Researcher: The target is a DUF721 domain-containing protein from Bacteroidales.

Target sequence: MVRKSNTLSLGEAIKEFLDQYKHKDKINEAVIISSWSAVMGPNITKLTNDVYFKNGKLIVQLKSPTLRQELLMQRSKITEALNKHLGSNRIKGIVLR

Starting nanobody, numbered sequentially along the chain: QVKLQESGGGLVQPGGSLRLSCASSVPLSNFYRLGWYRQAPGKQRELVAGIMGIVVPSYADSVKGRFTISRDDAKNTVFLQMNSLTTEDTAVYYCNAAAIRNGERVDYWGQGTQVTVSS

Computed backbone of the complex, before any changes:
């Protein structure tokens, strides 16, 4: 948790700006990450260990190698569905681990 | 016990339409994949249409643009709208649902409904 100070040096002001920028990115990432459960449903979500967004890719860690293999065959359609849910083209692809 | 029951099959002329329904005894959200398969005499059962997750559809090339899979979670029902039917669509159509249990896919099947396309 970062708390703003009333007095900042130039270096500290730059750092606080970058921290605030990262916080806005985290909120946007939360919306993108939540699209996974909305599009894929509770059964797949229950089998999902972790979801995060990096470099335009949604990275999804799955509990089941069988599920991962099946989803790999549908990657482009899943990406399309996620972006449709978001109303944007923010997701350039998914990585299934 | 998971039970899937198909309905809506029958005899139809080429160019006609049918809507298949598949009622599930449990919520559809229990499954990661829903689908319709078909099997014509002397042929292997083939996937016709599927839904991965909630909203990710896929279709066999032979039915793209003519068939639409959908779901109604409030009714625990999966649908297959079949338009512009040809004699090549004649088959028994099976509803399928899949879940992952102990890391493996478990499939549930209906008993099938006959679709016959004939002049």
């Amino acid at each position: 948790m970062v708390r703003k100070s009333n007095t900042l040096s130039l270096g500290e002001a730059i750092k606080e700006f970058l921290d605030q920028y990262k916080h806005k990115d985290k909120i946007n990432e939360a919306v993108i990450i939540s699209s996974w459960s909305a599009v894929m449903g509770p059964n797949i979500t229950k089998l999902t260990n972790d979801v995060y967004f990096k470099n335009g890719k949604l990275i999804v860690q799955l509990k089941s190698p069988t599920l991962r293999q099946e989803l790999l065959m549908q990657r482009s359609k899943i990406t399309e569905a996620l972006n449709k849910h978001l109303g944007s083209n923010r997701i350039k692809g998914i990585v299934l681990r | 016990q998971v039970k899937l029951q198909e309905s809506g099959g029958g005899l139809v002329q080429p160019g006609g339409s049918l809507r298949l329904s598949c009622a599930s005894s449990v919520p559809l959200s229990n499954f990661y994949r829903l689908g319709w398969y078909r099997q014509a005499p002397g042929k292997q059962r083939e996937l016709v249409a599927g839904i991965m997750g909630i909203v990710v559809p896929s279709y066999a090339d032979s039915v793209k643009g003519r068939f639409t899979i959908s779901r109604d979670d409030a009714k625990n029902t999966v649908f297959l709208q079949m338009n512009s039917l040809t004699t090549e669509d004649t088959a028994v159509y099976y509803c399928n649902a899949a879940a992952i249990r102990n890391g493996e896919r478990v499939d549930y099947w209906g008993q099938g409904t006959q679709v016959t396309v004939s002049s």

Modeller: All structures and binding effects here are a model's predictions, presumably sensible estimates but not measurements.

Researcher: The binder's V56, in CDR2, rests against target K77, I78 and A81. True or false: the V56I variant is predicted to bind less tightly than the starting design.

Modeller: False; predicted binding is roughly equal. Isoleucine also reaches target V39 and M40, but binder M52 loses target I44, perhaps offsetting that. V56 stays.

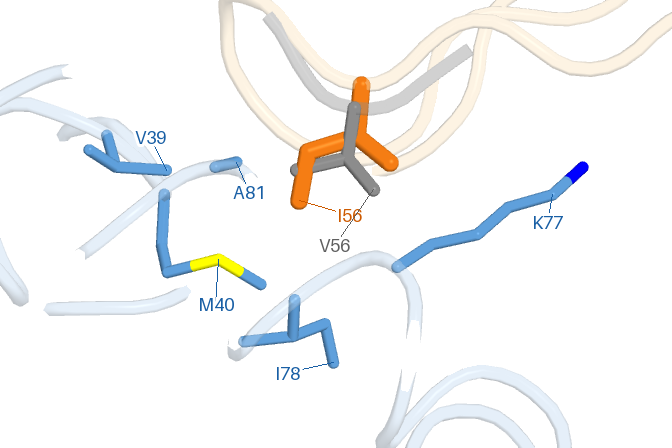
V56I beside target V39, M40, K77, I78 and A81, with the old side chain gray, the new one orange and target residues blue. Only one of the repeated predictions is pictured each time, with dashes for its possible hydrogen bonds; some don't hold up in repeat predictions, and the text doesn't count them.

Researcher: In CDR2, G53 grazes target V39, M40 and I44, and P57 grazes target K77. Assess whether G53S+P57L damages binding.

Modeller: It does; predicted binding suffers, so neither is kept. Serine hydrogen-bonds to the target's M40 backbone and leucine still only brushes K77. Binder M52 and R105 lose packing against target I44 and E70, respectively. Either substitution could be responsible.

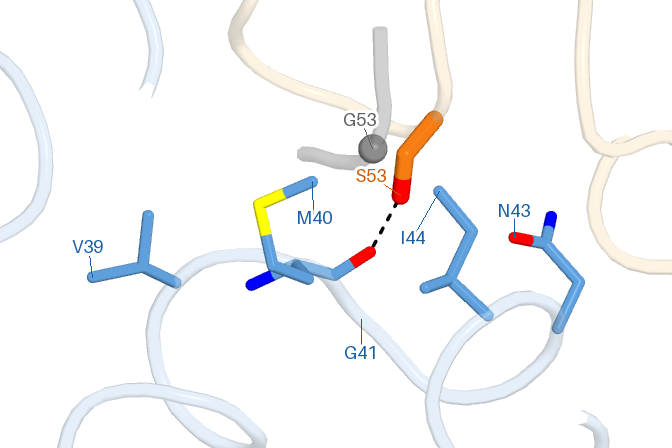
G53S near target V39, M40, G41, N43 and I44.

Researcher: Y32, in CDR1, lies against target N43, I44, L67 and E70, hydrogen-bonding to E70. Any binding penalty from Y32H?

Modeller: None; it's a predicted bonus, and this becomes the best design so far. Histidine gives up N43 but keeps the rest, including the hydrogen bond. A smaller polar ring may fit more comfortably beside the acidic E70.

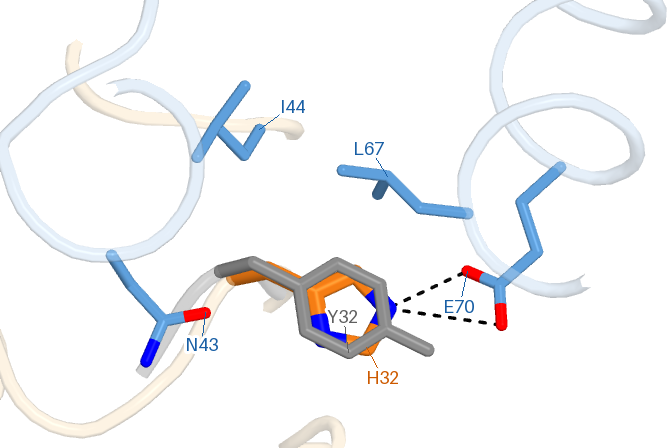
Y32H among target N43, I44, L67 and E70.

Researcher: Back to the binder's G53, at the edge of target V39, M40 and I44. Tell me whether the G53K variant gains or loses affinity.

Modeller: It loses a great deal of predicted affinity, and no reliable bound arrangement emerges. A long, charged side chain probably cannot fit against this hydrophobic patch. Glycine stays.

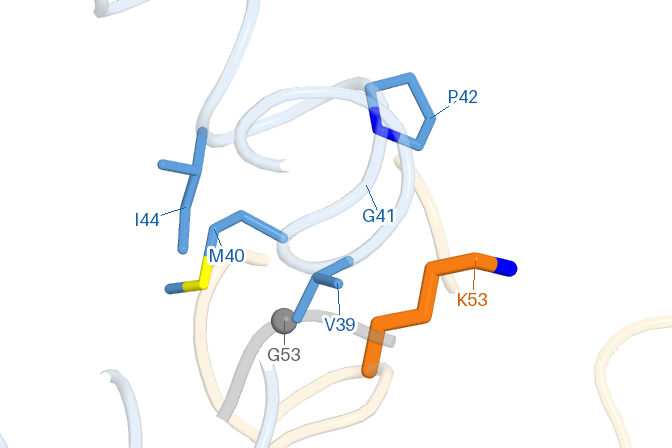
G53K with target V39, M40, G41, P42 and I44.

Researcher: In CDR3, G103's backbone hydrogen-bonds to target T66, and R105 forms a salt bridge with target E70. True or false: G103S+R105H binds less tightly than the best design so far.

Modeller: True, it is predicted to bind less tightly, and both are dropped. Serine makes no lasting contact, while histidine touches T66 and hydrogen-bonds to E70. Binder R33 now pairs with E70 and I100 reaches target L67, apparently too little to replace the lost bonds.

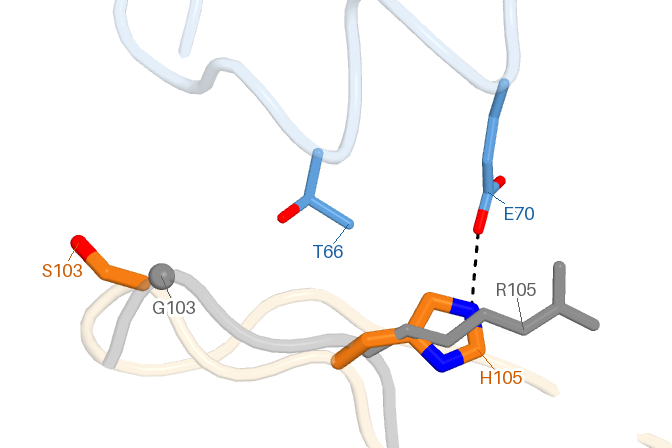
G103S+R105H beside target T66 and E70.

Researcher: In CDR2, M52 contacts target I44 and L71. I54 sits against target V39 and G41, with a backbone-to-backbone hydrogen bond to V39. Assess whether M52L+I54M damages binding.

Modeller: It doesn't; predicted binding improves, and both are carried forward. Leucine nestles among target M40, L71, Q74 and I78, methionine preserves I54's contacts, and binder S58 gains target K77. Branched leucine may fill the largely hydrophobic hollow better, though the two substitutions share the credit.

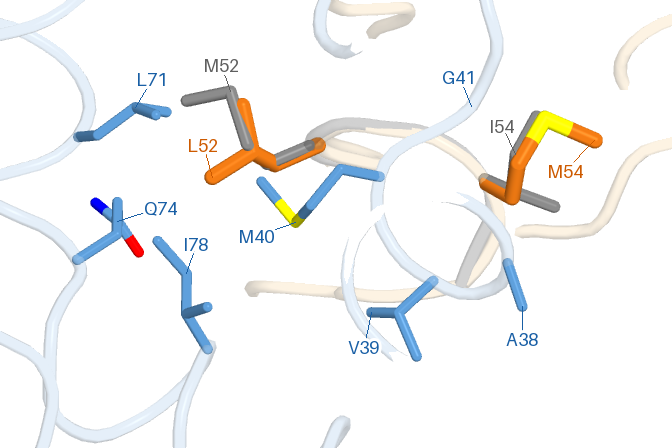
M52L+I54M against target V39, M40, G41, L71, Q74 and I78.

Researcher: S29, in CDR1, leans on target P42. Any binding penalty from S29G?

Modeller: None predicted, and no bonus either. Glycine trades P42 for a backbone hydrogen bond with target N43, and binder S58 leaves target K77. These shifts seem to balance, and S29 stays.

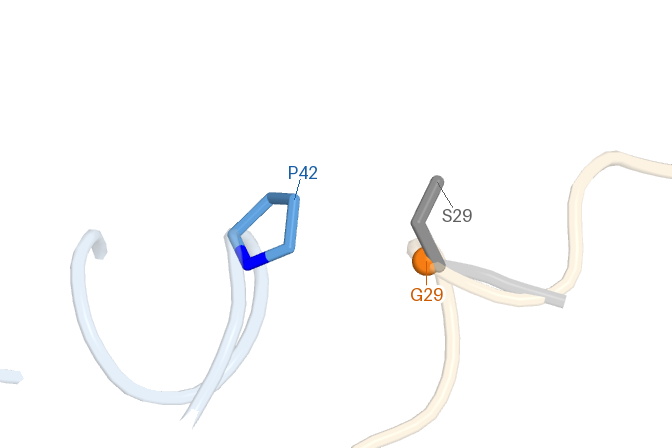
S29G next to target P42.

Researcher: Binder G53 skims target V39, M40 and I44, while S58 touches target K77. Tell me whether G53I+S58Q gains or loses affinity.

Modeller: It loses predicted affinity heavily and is discarded. Isoleucine contacts M40 and I44, and glutamine hydrogen-bonds to target Q74. However, binder L52 loses target M40 and I78, and M54 loses its backbone bond to V39. Bulk at 53 may pry the loop away.

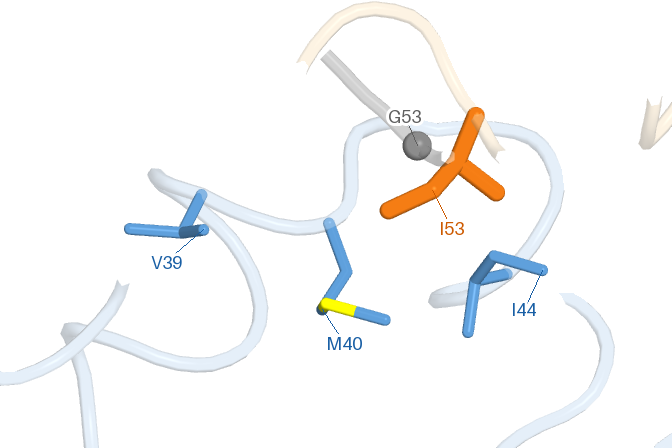
G53I beside target V39, M40 and I44.

Researcher: Binder L52 sits among target M40, L71, Q74 and I78; Y59 has no consistent target contact. True or false: L52D+Y59F binds less tightly than the best design so far.

Modeller: True, far less tightly in the prediction, so neither is kept. Aspartate only brushes L71 and Q74, and phenylalanine remains off the interface. The likelier cause is replacing leucine with a short, charged group in hydrophobic surroundings.

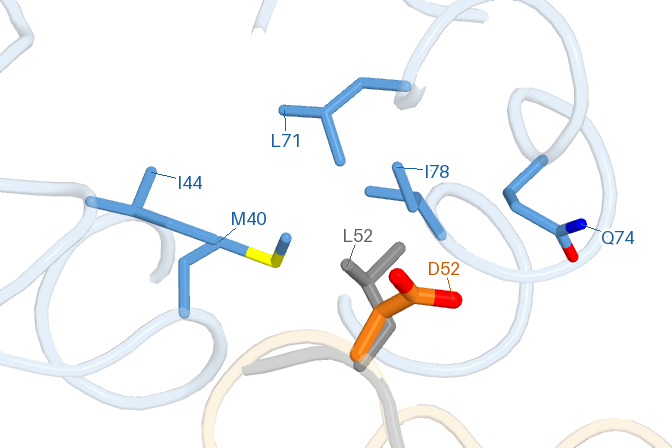
L52D with target M40, I44, L71, Q74 and I78.

Researcher: The binder's G53 again, in light contact with target V39, M40 and I44. Assess whether G53M damages binding.

Modeller: It does; predicted binding suffers badly, and glycine remains. Methionine hardly reaches V39 and M40. Binder M54 loses target G41 and its backbone bond to V39, and V56 loses target I78. Even a flexible hydrophobic side chain seems to displace the loop.

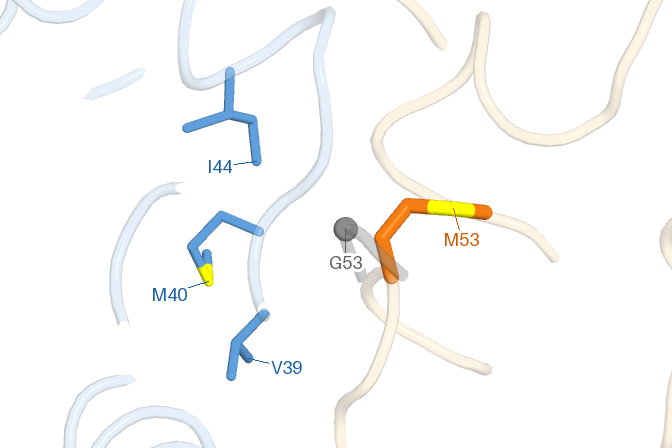
G53M near target V39, M40 and I44.

Researcher: Binder L52 contacts target M40, L71, Q74 and I78, and G53 grazes target V39, M40 and I44. Any binding penalty from L52T+G53D?

Modeller: Yes, a large predicted penalty, with no dependable placement on the target. Threonine offers less hydrophobic surface, and aspartate adds bulk and charge; either could be harmful. Both are dropped.

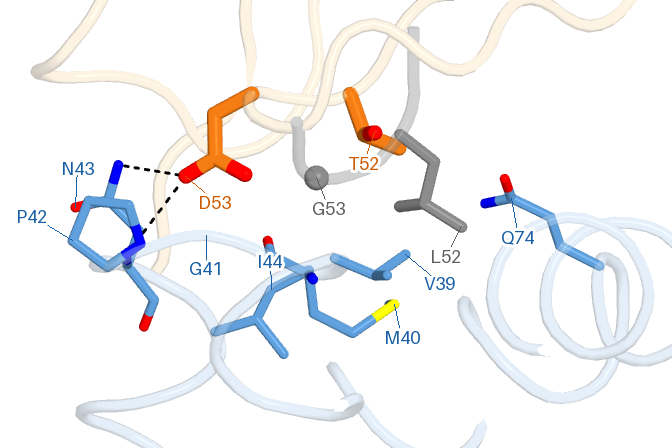
L52T+G53D with target V39, M40, G41, I44 and Q74.

Researcher: I100, in CDR3, rests on target L47, T66 and L67. Tell me whether I100M gains or loses affinity.

Modeller: Neither; predicted affinity is essentially unchanged. Methionine keeps those contacts and adds a backbone hydrogen bond to target N43, while binder G103 loses its bond to T66. That looks like an even trade, and I100 stays.

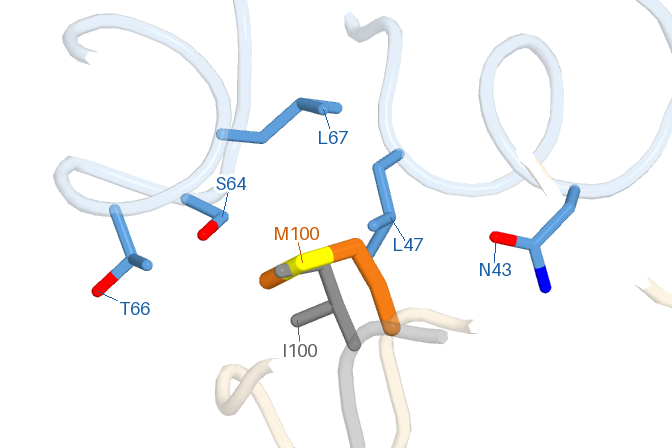
I100M among target N43, L47, S64, T66 and L67.

Researcher: Binder V56 contacts target K77, I78 and A81, and P57 just brushes K77. True or false: V56I+P57T binds less tightly than the best design so far.

Modeller: False; it is predicted to bind more tightly, and both are kept. Isoleucine adds target V39 and M40, while threonine still only grazes K77. Binder R33 gains a salt bridge with target E70, and S58 leaves K77. V56I alone was neutral earlier, so removing proline or the intervening substitutions may let its extra contacts pay off.

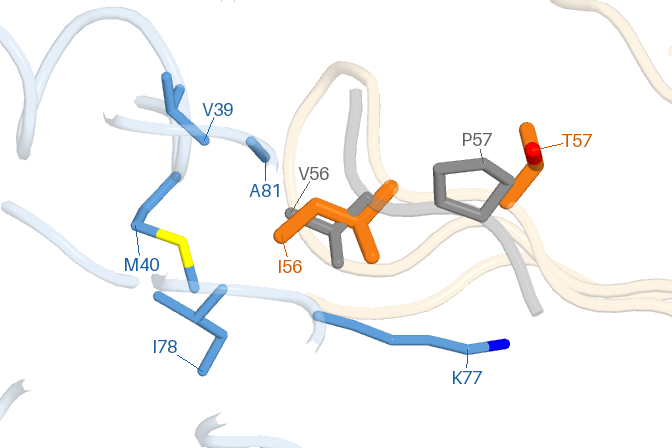
V56I+P57T beside target V39, M40, K77, I78 and A81.

Researcher: The binder's new T57 makes only glancing contact with target K77. Assess whether T57D damages binding.

Modeller: It does; predicted binding suffers, so threonine stays. Aspartate touches target Q74 and forms no salt bridge with K77. Binder V55 gains target A81, but L52 loses target M40 and I78, and I56 loses target V39, suggesting a less snugly seated loop.

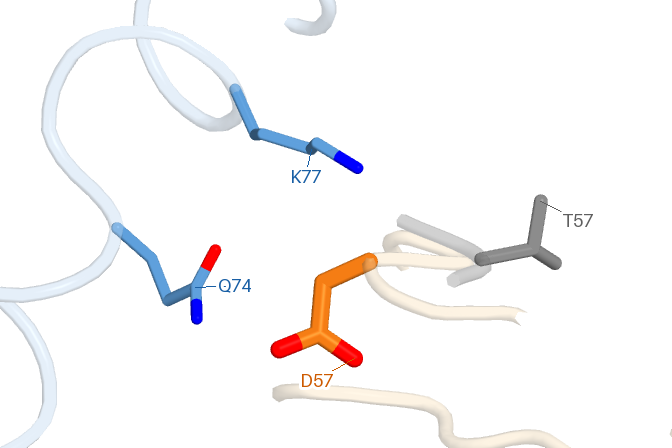
T57D near target Q74 and K77.

Researcher: In CDR1, S29 touches target P42 and F31 skims target N43. Any binding penalty from S29Q+F31Y?

Modeller: None in the prediction, and no bonus either, so neither is adopted. Glutamine still meets P42, and tyrosine still skims N43. These positions probably lie at the tolerant rim of the interface.

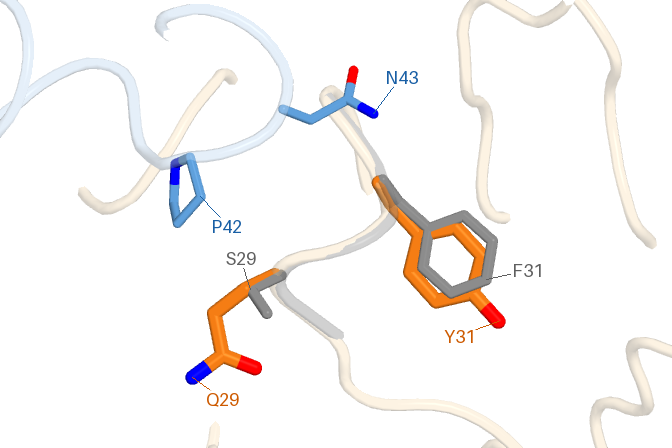
S29Q+F31Y beside target P42 and N43.

Researcher: Binder G103 hydrogen-bonds through its backbone to target T66. Tell me whether G103Y gains or loses affinity.

Modeller: Neither; predicted affinity holds, and glycine stays. Tyrosine keeps the bond and lies against target K63 and S64, while binder H32 gains target N43. There is apparently room for a ring here, but the contacts don't explain the lack of benefit.

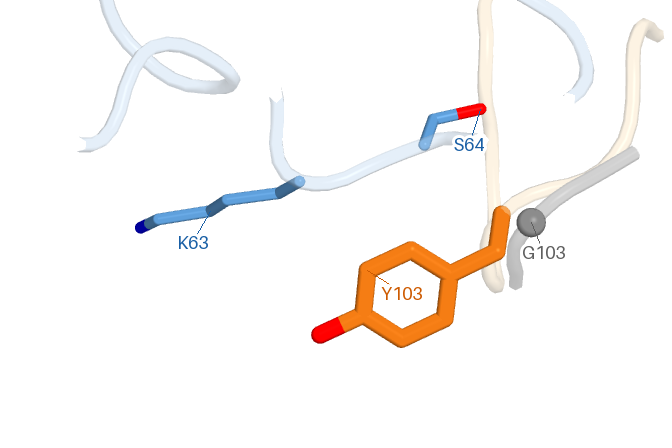
G103Y next to target K63 and S64.

Researcher: Binder I100 now contacts target L47 and T66. True or false: I100V binds less tightly than the best design so far.

Modeller: False; predicted binding is roughly equal, and isoleucine is retained. The shorter valine keeps only L47, suggesting that this side chain's contact with T66 matters little.

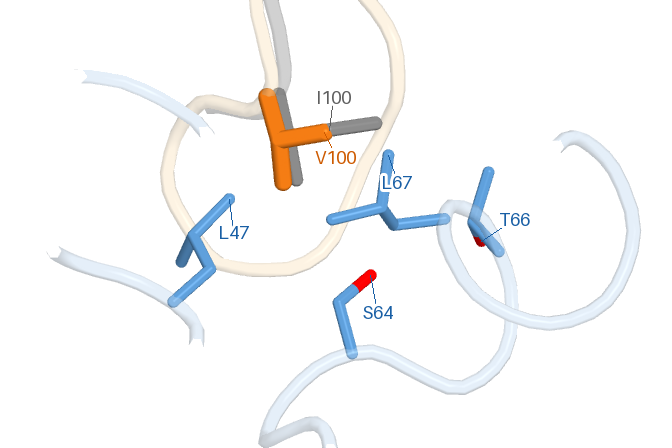
I100V with target L47, S64, T66 and L67.

Researcher: Binder N30 makes a backbone hydrogen bond to target N43, and G53 grazes target V39, M40 and I44. Assess whether N30P+G53A damages binding.

Modeller: It does; predicted binding falls sharply, and both are dropped. Proline preserves the N43 bond, and alanine meets M40 while binder L52 loses it. Even a methyl group may crowd this spot, although proline could also strain CDR1.

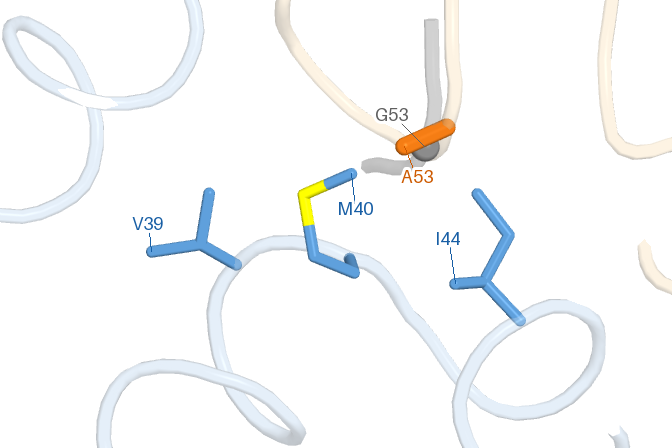
G53A beside target V39, M40 and I44.

Researcher: Binder G53 brushes target V39, M40 and I44, and I100 rests on target L47 and T66. Any binding penalty from G53L+I100H?

Modeller: Yes, a severe predicted penalty, so neither is kept. Leucine reaches target M40, I44, L71 and I78. Histidine adds target L67 and hydrogen bonds to target N43 and E70, and binder G103 bonds to target S64. Yet binder N30 loses its N43 bond, H32 loses L67 and L52 loses M40. The new side chains may be displacing better-placed neighbours.

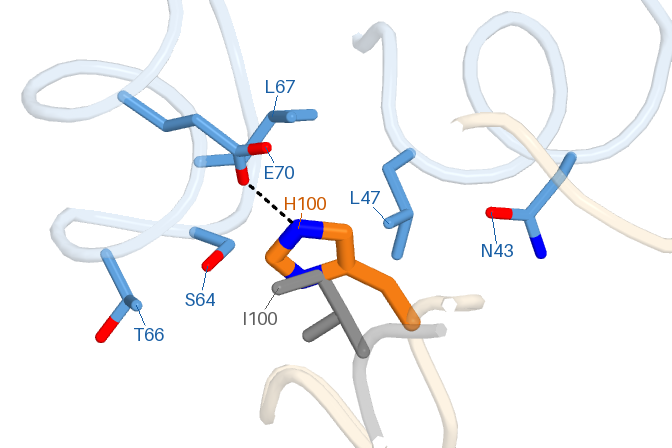
I100H among target N43, L47, S64, T66, L67 and E70.

Researcher: Which design comes out best overall?

Modeller: The one carrying Y32H+M52L+I54M+V56I+P57T. It is predicted to bind far better than the start, with a confidently modelled interface.

Its sequence is: QVKLQESGGGLVQPGGSLRLSCASSVPLSNFHRLGWYRQAPGKQRELVAGILGMVITSYADSVKGRFTISRDDAKNTVFLQMNSLTTEDTAVYYCNAAAIRNGERVDYWGQGTQVTVSS

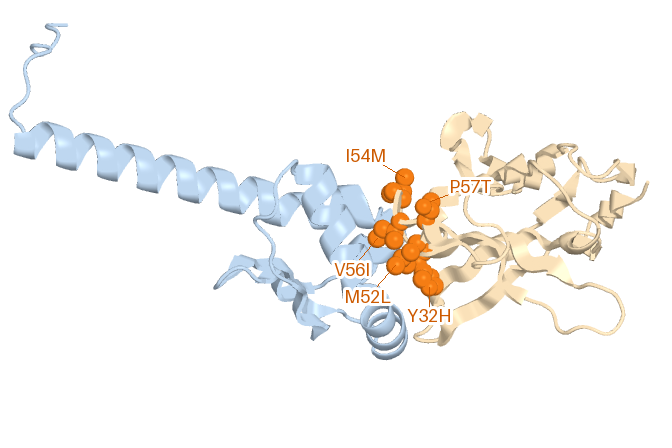
The final complex, with the target pale blue, the binder pale orange and side chains that differ from the start as orange spheres.

Researcher: What does this target want from a binder?

Modeller: The predictions favor hydrophobic CDR2 side chains against the target's helical surface: leucine at binder 52 among target M40, L71, Q74 and I78, methionine at 54 with its backbone bonded to target V39, and isoleucine at 56 spanning target V39 to A81, alongside threonine at 57. Around target E70, they favor a hydrogen-bonding histidine at binder 32 and salt bridges from binder R33 and R105.

Binder 100 accepts isoleucine, valine or methionine against target L47. Binder 29 and 31 tolerate the changes tried, and 103 accepts tyrosine with its backbone bond to target T66 intact.

Above all, the predictions favor keeping glycine at binder 53. Every design replacing it fares worse, though only lysine and methionine appear alone. They also argue against aspartate at 57, short polar residues at 52, and any new contact that comes at the cost of CDR2's close fit.